# Substitutions in a minibinder against the plasmid maintenance system killer protein

The binder covers a mostly helical patch of the plasmid maintenance system killer protein, where a run of arginines lies beside loops bearing hydrophobic side chains. It is a 65-residue minibinder that meets this surface with its first helix and part of its first strand.

Target sequence: MIRSFADTETERIWNRDRSRKLPPDIQRPALRKLRQLNRIVSPHDLLIPPGNRFEELKGARKGTYSIRINAQWRITFRWEDGSAIDVRIEDYHR

Starting binder sequence: ELYRMEARVPVSELAAKLDFLVGTFGLEAETVLEQNGLEEKEVRMSAEARREGDIITIVFRLTLA

A model of the two together, with the target as the first chain:
């Protein structure tokens, strides 16, 4: 289950509020991915479906997991004590 | 078929993971419906399960009604 968010806009999407800072076309898909994330028992559950592109980030972000929303946007999170923490909708590299 | 999702789960873990699997299929189906301009009444959702020893394979399908 999700225990914390790393920013206000991600929390806003989780609460089914609209964000003025995130593109309108990713907000419903992002909420669906957040709901999926809230149901996992362990991070590797997110290997299903393959379109999640589930991975652990490298380097300075080691210990952070990622699932894909689309070509530009992803959800990142850390895993602690059976919960997802620091959940964030973020741009891959822009 | 519009969408298919397969999962292989140890029998011992099925109860813990079933909610995730069913919920995930539902969310993926919503995405497919939205992308294709379809309503729920225009599709059929089904699941088939087969046990092979200590593993259960579940196949979820989304098809046109």
């Amino acid at each position: 289950m999700i225990r914390s968010f790393a920013d206000t806009e991600t929390e806003r999407i989780w609460n089914r509020d609209r964000s003025r800072k995130l593109p309108p076309d990713i907000q419903r898909p992002a909420l669906r991915k957040l709901r999926q994330l809230n149901r996992i028992v362990s991070p590797h559950d997110l290997l299903i479906p393959p379109g999640n592109r589930f991975e652990e980030l490298k380097g300075a972000r080691k210990g952070t997991y990622s699932i894909r929303i689309n070509a530009q946007w992803r959800i990142t999170f850390r895993w602690e004590d059976g919960s997802a923490i620091d959940v964030r909708i973020e741009d891959y590299h822009r | 078929e519009l969408y298919r999702m397969e999962a292989r789960v140890p029998v011992s873990e099925l109860a813990a993971k079933l909610d995730f699997l069913v919920g995930t299929f539902g969310l993926e189906a919503e995405t497919v419906l939205e992308q294709n301009g379809l309503e729920e009444k225009e599709v059929r959702m089904s699941a088939e399960a087969r046990r092979e020893g200590d593993i259960i394979t579940i196949v979820f399908r989304l098809t046109l009604a």

At the start, binder F20 lies against target Q36, R39, I40 and D45, while binder E30 and E34 form salt bridges with the arginine-rich stretch. All structures and binding outcomes here are computed predictions, with no affinity measurements behind them. Each variant is built on the best design so far and compared with it.

## 1. A16->K

With A16->K, predicted binding is essentially unchanged. This position in the binder's first helix only grazes target V41, whether it holds alanine or lysine. The longer, charged side chain finds no new partner, and A16 stays.

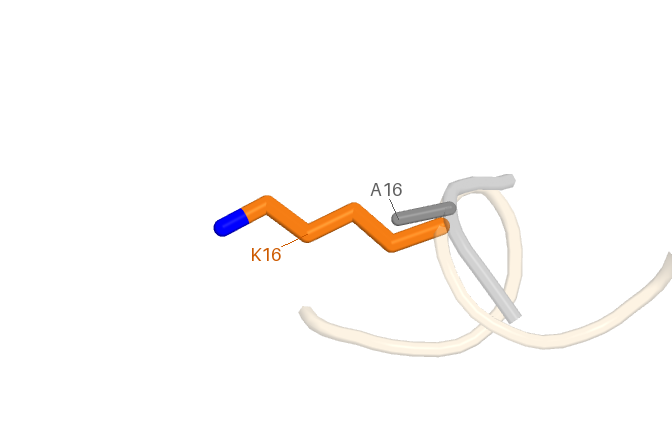
A16->K, with the old side chain gray and the new one orange; target residues, blue in close-ups, are too distant to be drawn here. The close-ups each come from a single predicted structure, whose polar contacts are dashed; the description keeps to bonds found in a majority of the models.

## 2. E34->V

The E34->V variant is expected to be a much weaker binder. Binder E34 forms salt bridges with target R28 and R32, and with valine in its place the binder cannot be reliably positioned on the target. Valine has neither the charge nor the reach to pair with the arginines, and it suits helices less well; either drawback could contribute. E34 is retained.

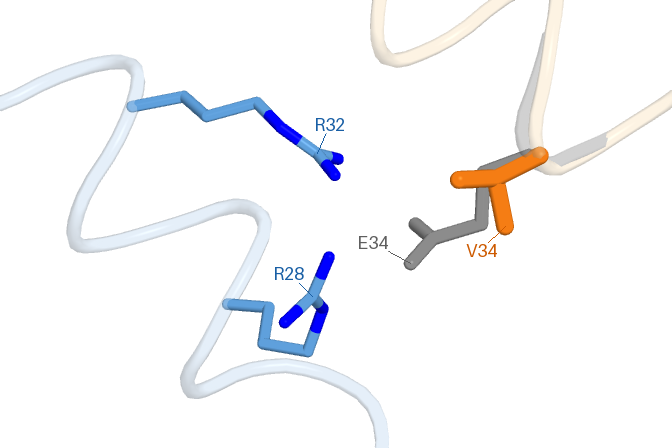
E34->V, overlaid on the earlier design's pose, with target R28 and R32.

## 3. T31->Q

T31->Q is expected to enhance affinity. Threonine at this helical position only brushes target R32, whereas glutamine rests against it. The longer side chain probably spans the gap to the arginine more easily. This variant becomes the best design so far.

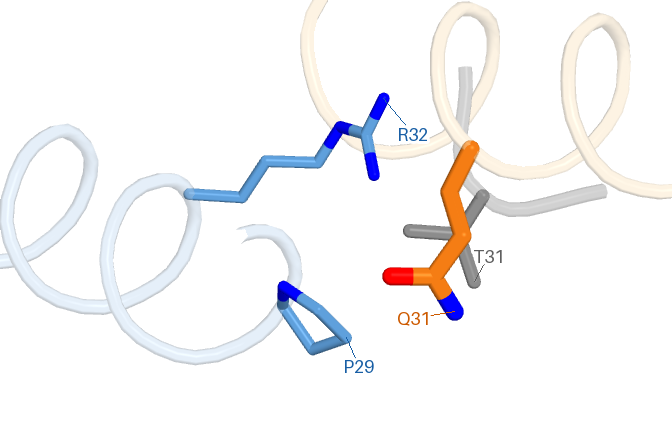
T31->Q beside target P29 and R32.

## 4. Q31->N

After Q31->N, the design is predicted to bind more weakly. Both amides lie against target R32, so the contacts alone do not explain the difference. Asparagine is one methylene shorter and generally less favorable in a helix, which may account for it. Q31 stays.

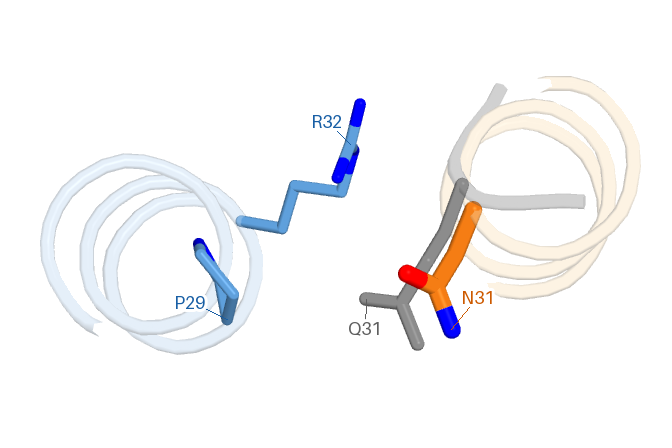
Q31->N with target P29 and R32.

## 5. E30->Q/E34->W

Together, E30->Q/E34->W are expected to reduce affinity sharply. Binder E30 ordinarily packs and pairs with target R32, while binder E34 rests on target R28 and bridges to both arginines. The variant removes both negative charges and has no dependable bound arrangement. Lost charge pairing is a likely cause, in line with E34->V, but the effect of E30->Q cannot be separated out. Both glutamates are kept.

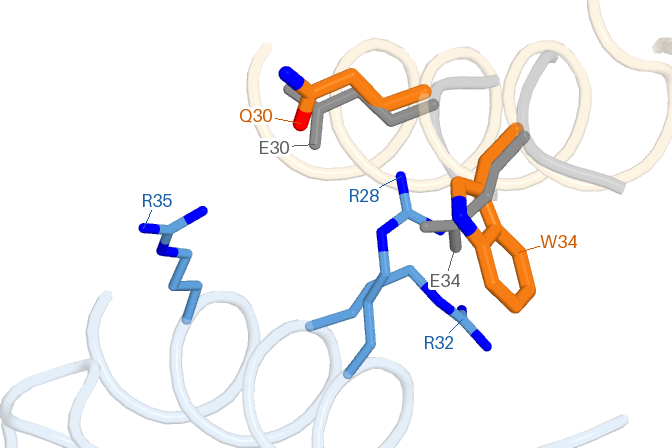
E30->Q/E34->W near target R28, R32 and R35.

## 6. L27->Q/Q31->W

The L27->Q/Q31->W variant is predicted to bind far more weakly. Beforehand, binder L27 lies against target R35 and Q36, and binder Q31 against target R32; afterward, the complex is too uncertain to assign contacts. The loss of leucine's packing, the bulk of tryptophan or both could be responsible. Neither substitution is carried forward.

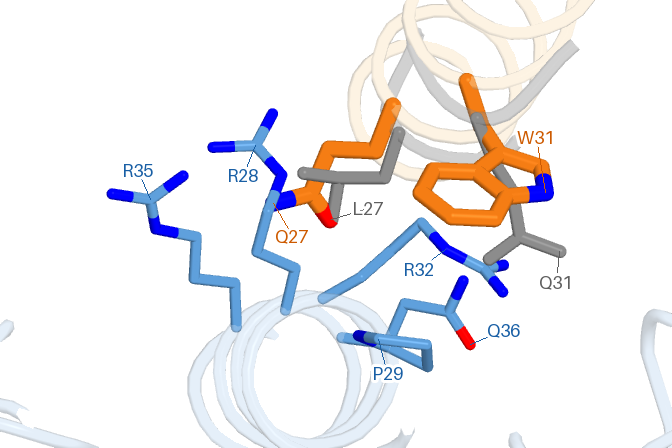
L27->Q/Q31->W among target R28, P29, R32, R35 and Q36.

## 7. L27->V

On its own, L27->V is expected to reduce affinity greatly. Leucine reaches target R35 and Q36, but the valine variant settles into no convincing position. Hydrophobicity alone therefore seems insufficient here. Valine is shorter and branches next to the backbone, which may cost both contact and helix stability. The substitution is dropped.

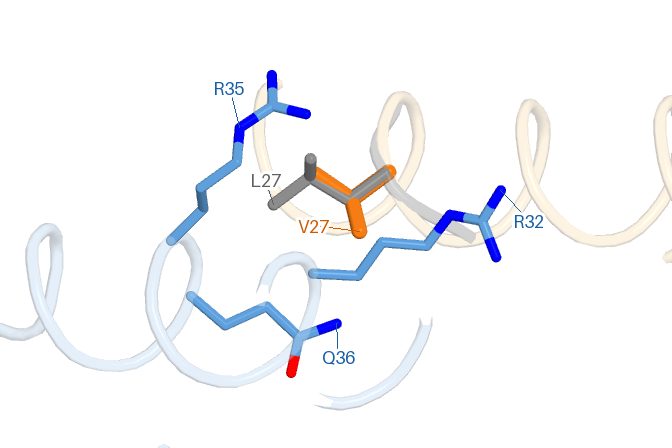
L27->V with target R32, R35 and Q36.

## 8. Y3->M

Y3->M gives what is expected to be a weaker binder. The tyrosine, on the binder's first strand, makes only glancing contact with target P49, and methionine makes no consistent contact at all. So small a change explains little, although the ring might also support the binder's own fold. Y3 remains.

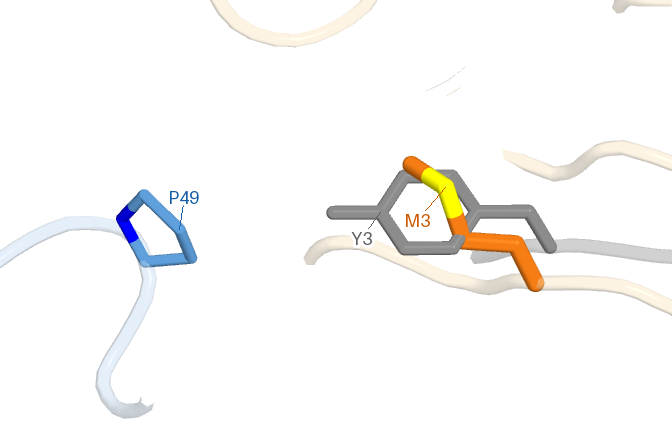
Y3->M near target P49.

## 9. E28->D/E34->L

With E28->D/E34->L, the design is predicted to bind much more weakly. Binder E28 normally rests on target P49, and binder E34 pairs with target R28 and R32. The variant yields no trustworthy model of the complex. Removing the charge at 34 again accompanies a large loss, though shortening the side chain at 28 may contribute too. The pair is set aside.

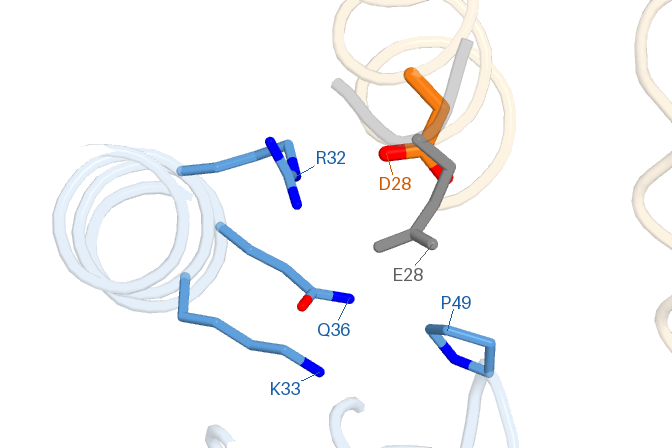
The E28->D substitution with target R32, K33, Q36 and P49.

## 10. D19->N/L21->Y

The D19->N/L21->Y variant is predicted to bind more tightly. Binder D19 has a salt bridge and a backbone hydrogen bond with target R39, while asparagine hardly reaches that residue. Likewise, binder L21 packs against target I48, which tyrosine only skims. These reduced contacts do not explain the gain, and neither substitution can be credited alone. Both join Q31 in the best design so far.

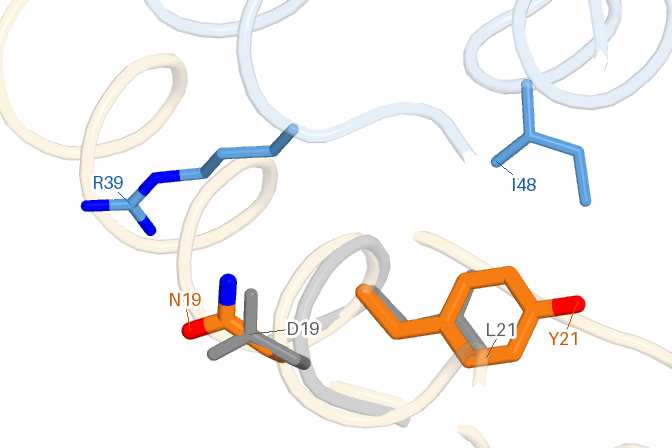
D19->N/L21->Y beside target R39 and I48.

## 11. Q31->T

Q31->T, which restores the starting residue, is expected to reduce affinity substantially. Threonine forms a hydrogen bond to target R32 in place of glutamine's packing, and elsewhere binder K17 stops packing against target D45. A new hydrogen bond need not repay what is lost. Glutamine's advantage over both threonine and asparagine suggests that length and helix compatibility matter here, and Q31 is kept.

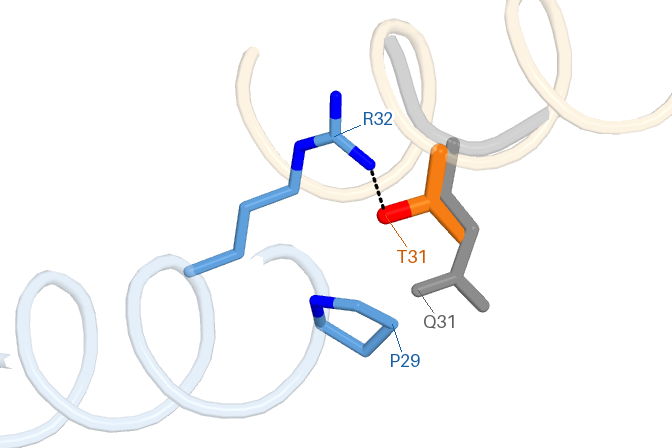
Q31->T next to target P29 and R32.

## 12. L27->D

The L27->D variant is expected to be a much stronger binder. In the current design, leucine lies against target R32, R35 and Q36. Aspartate keeps the packing with R32 and adds a salt bridge to target R39, which also gains a hydrogen bond from the backbone of binder G23.

A carboxylate plausibly suits these positive surroundings better than a hydrocarbon. It may also supply the partner that R39 lost with D19->N, although L27->D is not tested without that earlier substitution. D27 is carried forward with N19, Y21 and Q31.

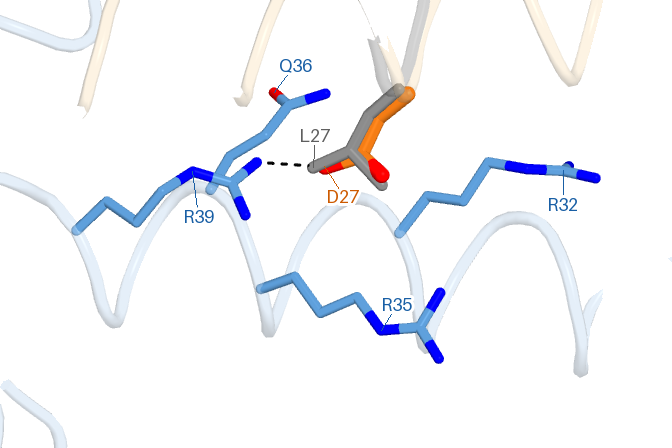
L27->D among target R32, R35, Q36 and R39.

## 13. G23->Q

G23->Q is expected to reduce affinity by a wide margin. Glycine's backbone hydrogen bond to target R39 gives way to side-chain packing on that arginine. Binder M5 gains contact with target P49, but binder K17 and F20 lose their packing on target D45 and L46, respectively. The added side chain may keep R39 from the backbone and shift the helix. G23 stays.

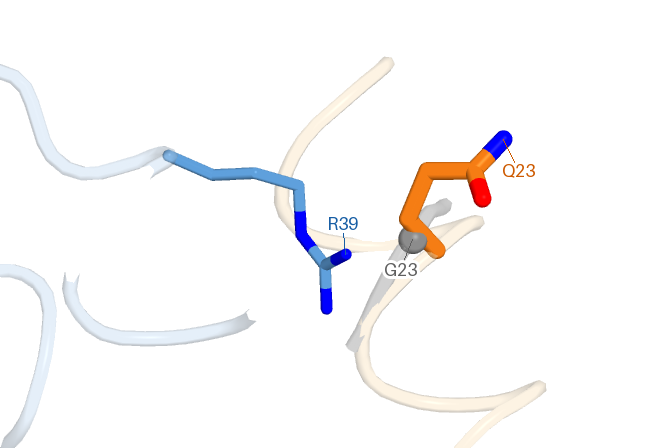
G23->Q beside target R39.

## 14. Y3->K/F20->Y

The design carrying Y3->K/F20->Y is predicted to bind more weakly. Lysine loses the faint contact of binder Y3 with target P49. Tyrosine at 20 keeps phenylalanine's packing on target Q36, R39, I40, D45 and L46, and adds a hydrogen bond to the backbone of target I48.

Elsewhere, binder M5 picks up target P49, but binder E28 loses its contacts with target K33, Q36 and P49, which may outweigh the gains. Because Y3->M is also unfavorable, the loss cannot be pinned on F20->Y. Neither substitution is kept.

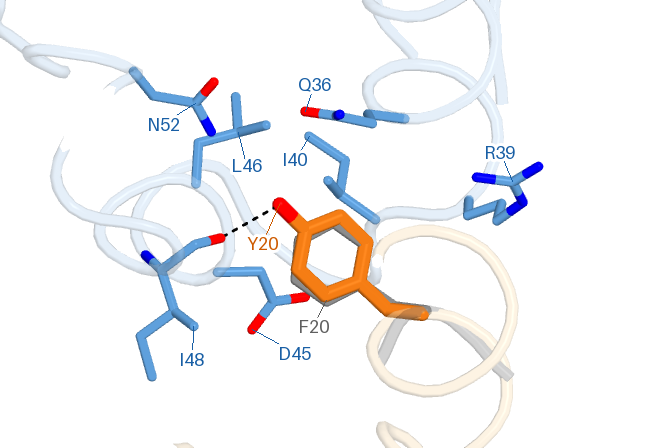
The F20->Y substitution with target Q36, R39, I40, D45, L46, I48 and N52.

## 15. G23->T

G23->T produces what is expected to be a far weaker binder. Threonine both packs against target R39 and hydrogen-bonds to it, but glycine's backbone bond is gone. As with glutamine, binder M5 gains target P49, while binder K17 and F20 lose packing on target D45 and L46. The same pattern from two different side chains suggests there is little room here, and glycine is retained.

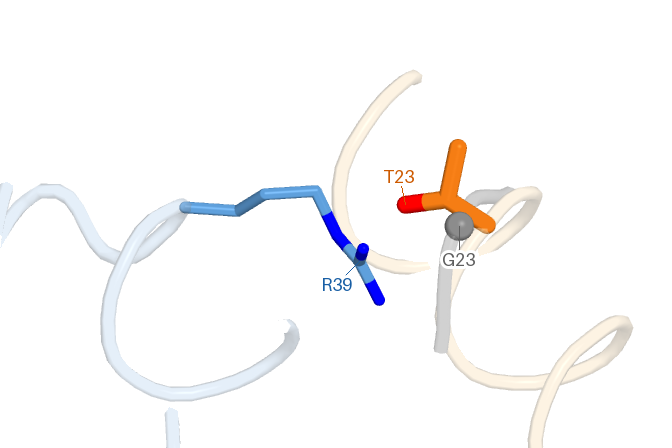
G23->T with target R39.

## 16. E28->Y

With E28->Y, the design is predicted to bind much more weakly. Binder E28 forms a salt bridge with target K33, hydrogen-bonds to target Q36 and rests on target P49. The tyrosine variant cannot be placed with confidence, probably because a bulky, neutral ring cannot reproduce that polar network. E28 stays.

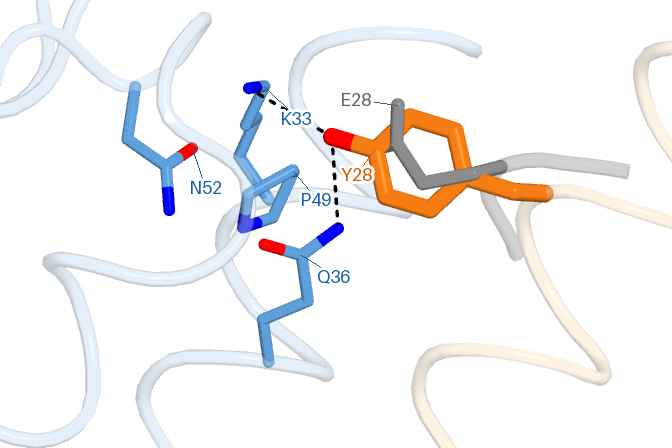
E28->Y near target K33, Q36, P49 and N52.

## The final design

The best design overall is variant 12, which carries D19->N/L21->Y/L27->D/T31->Q. It is predicted to bind far more tightly than the starting design, and its interface is modelled with confidence.

Final binder sequence: ELYRMEARVPVSELAAKLNFYVGTFGDEAEQVLEQNGLEEKEVRMSAEARREGDIITIVFRLTLA

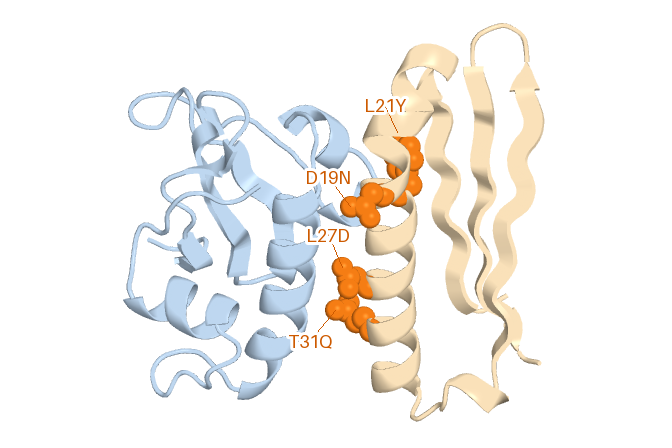
The final complex, with the target pale blue, the binder pale orange and the side chains that differ from the start as orange spheres.

## What this target wants from a binder

The predictions favor an acidic helical face opposite the target's basic residues. Binder D27 pairs with target R39, binder E28 with target K33, and binder E30 and E34 with target R28 and R32. Among them, glutamine is the preferred residue of those tried at binder position 31, where it packs against target R32. Glycine is favored at 23, apparently because it lets target R39 reach the backbone.

Beside this charged face, the models place the ring of binder F20 against target Q36, R39, I40, D45 and L46, with binder M5 on target I48 and binder K17 paired with target D45. These roles rest on modelled contacts, since none of the three is substituted alone. Binder N19 and Y21 are supported only as a pair.

The predictions argue against replacing the glutamates at binder positions 28 and 34 with hydrophobic or aromatic residues, adding a side chain at 23, placing valine at 27, shortening Q31 or replacing Y3. They also disfavor gaining a hydrogen bond at the expense of contacts elsewhere in the interface.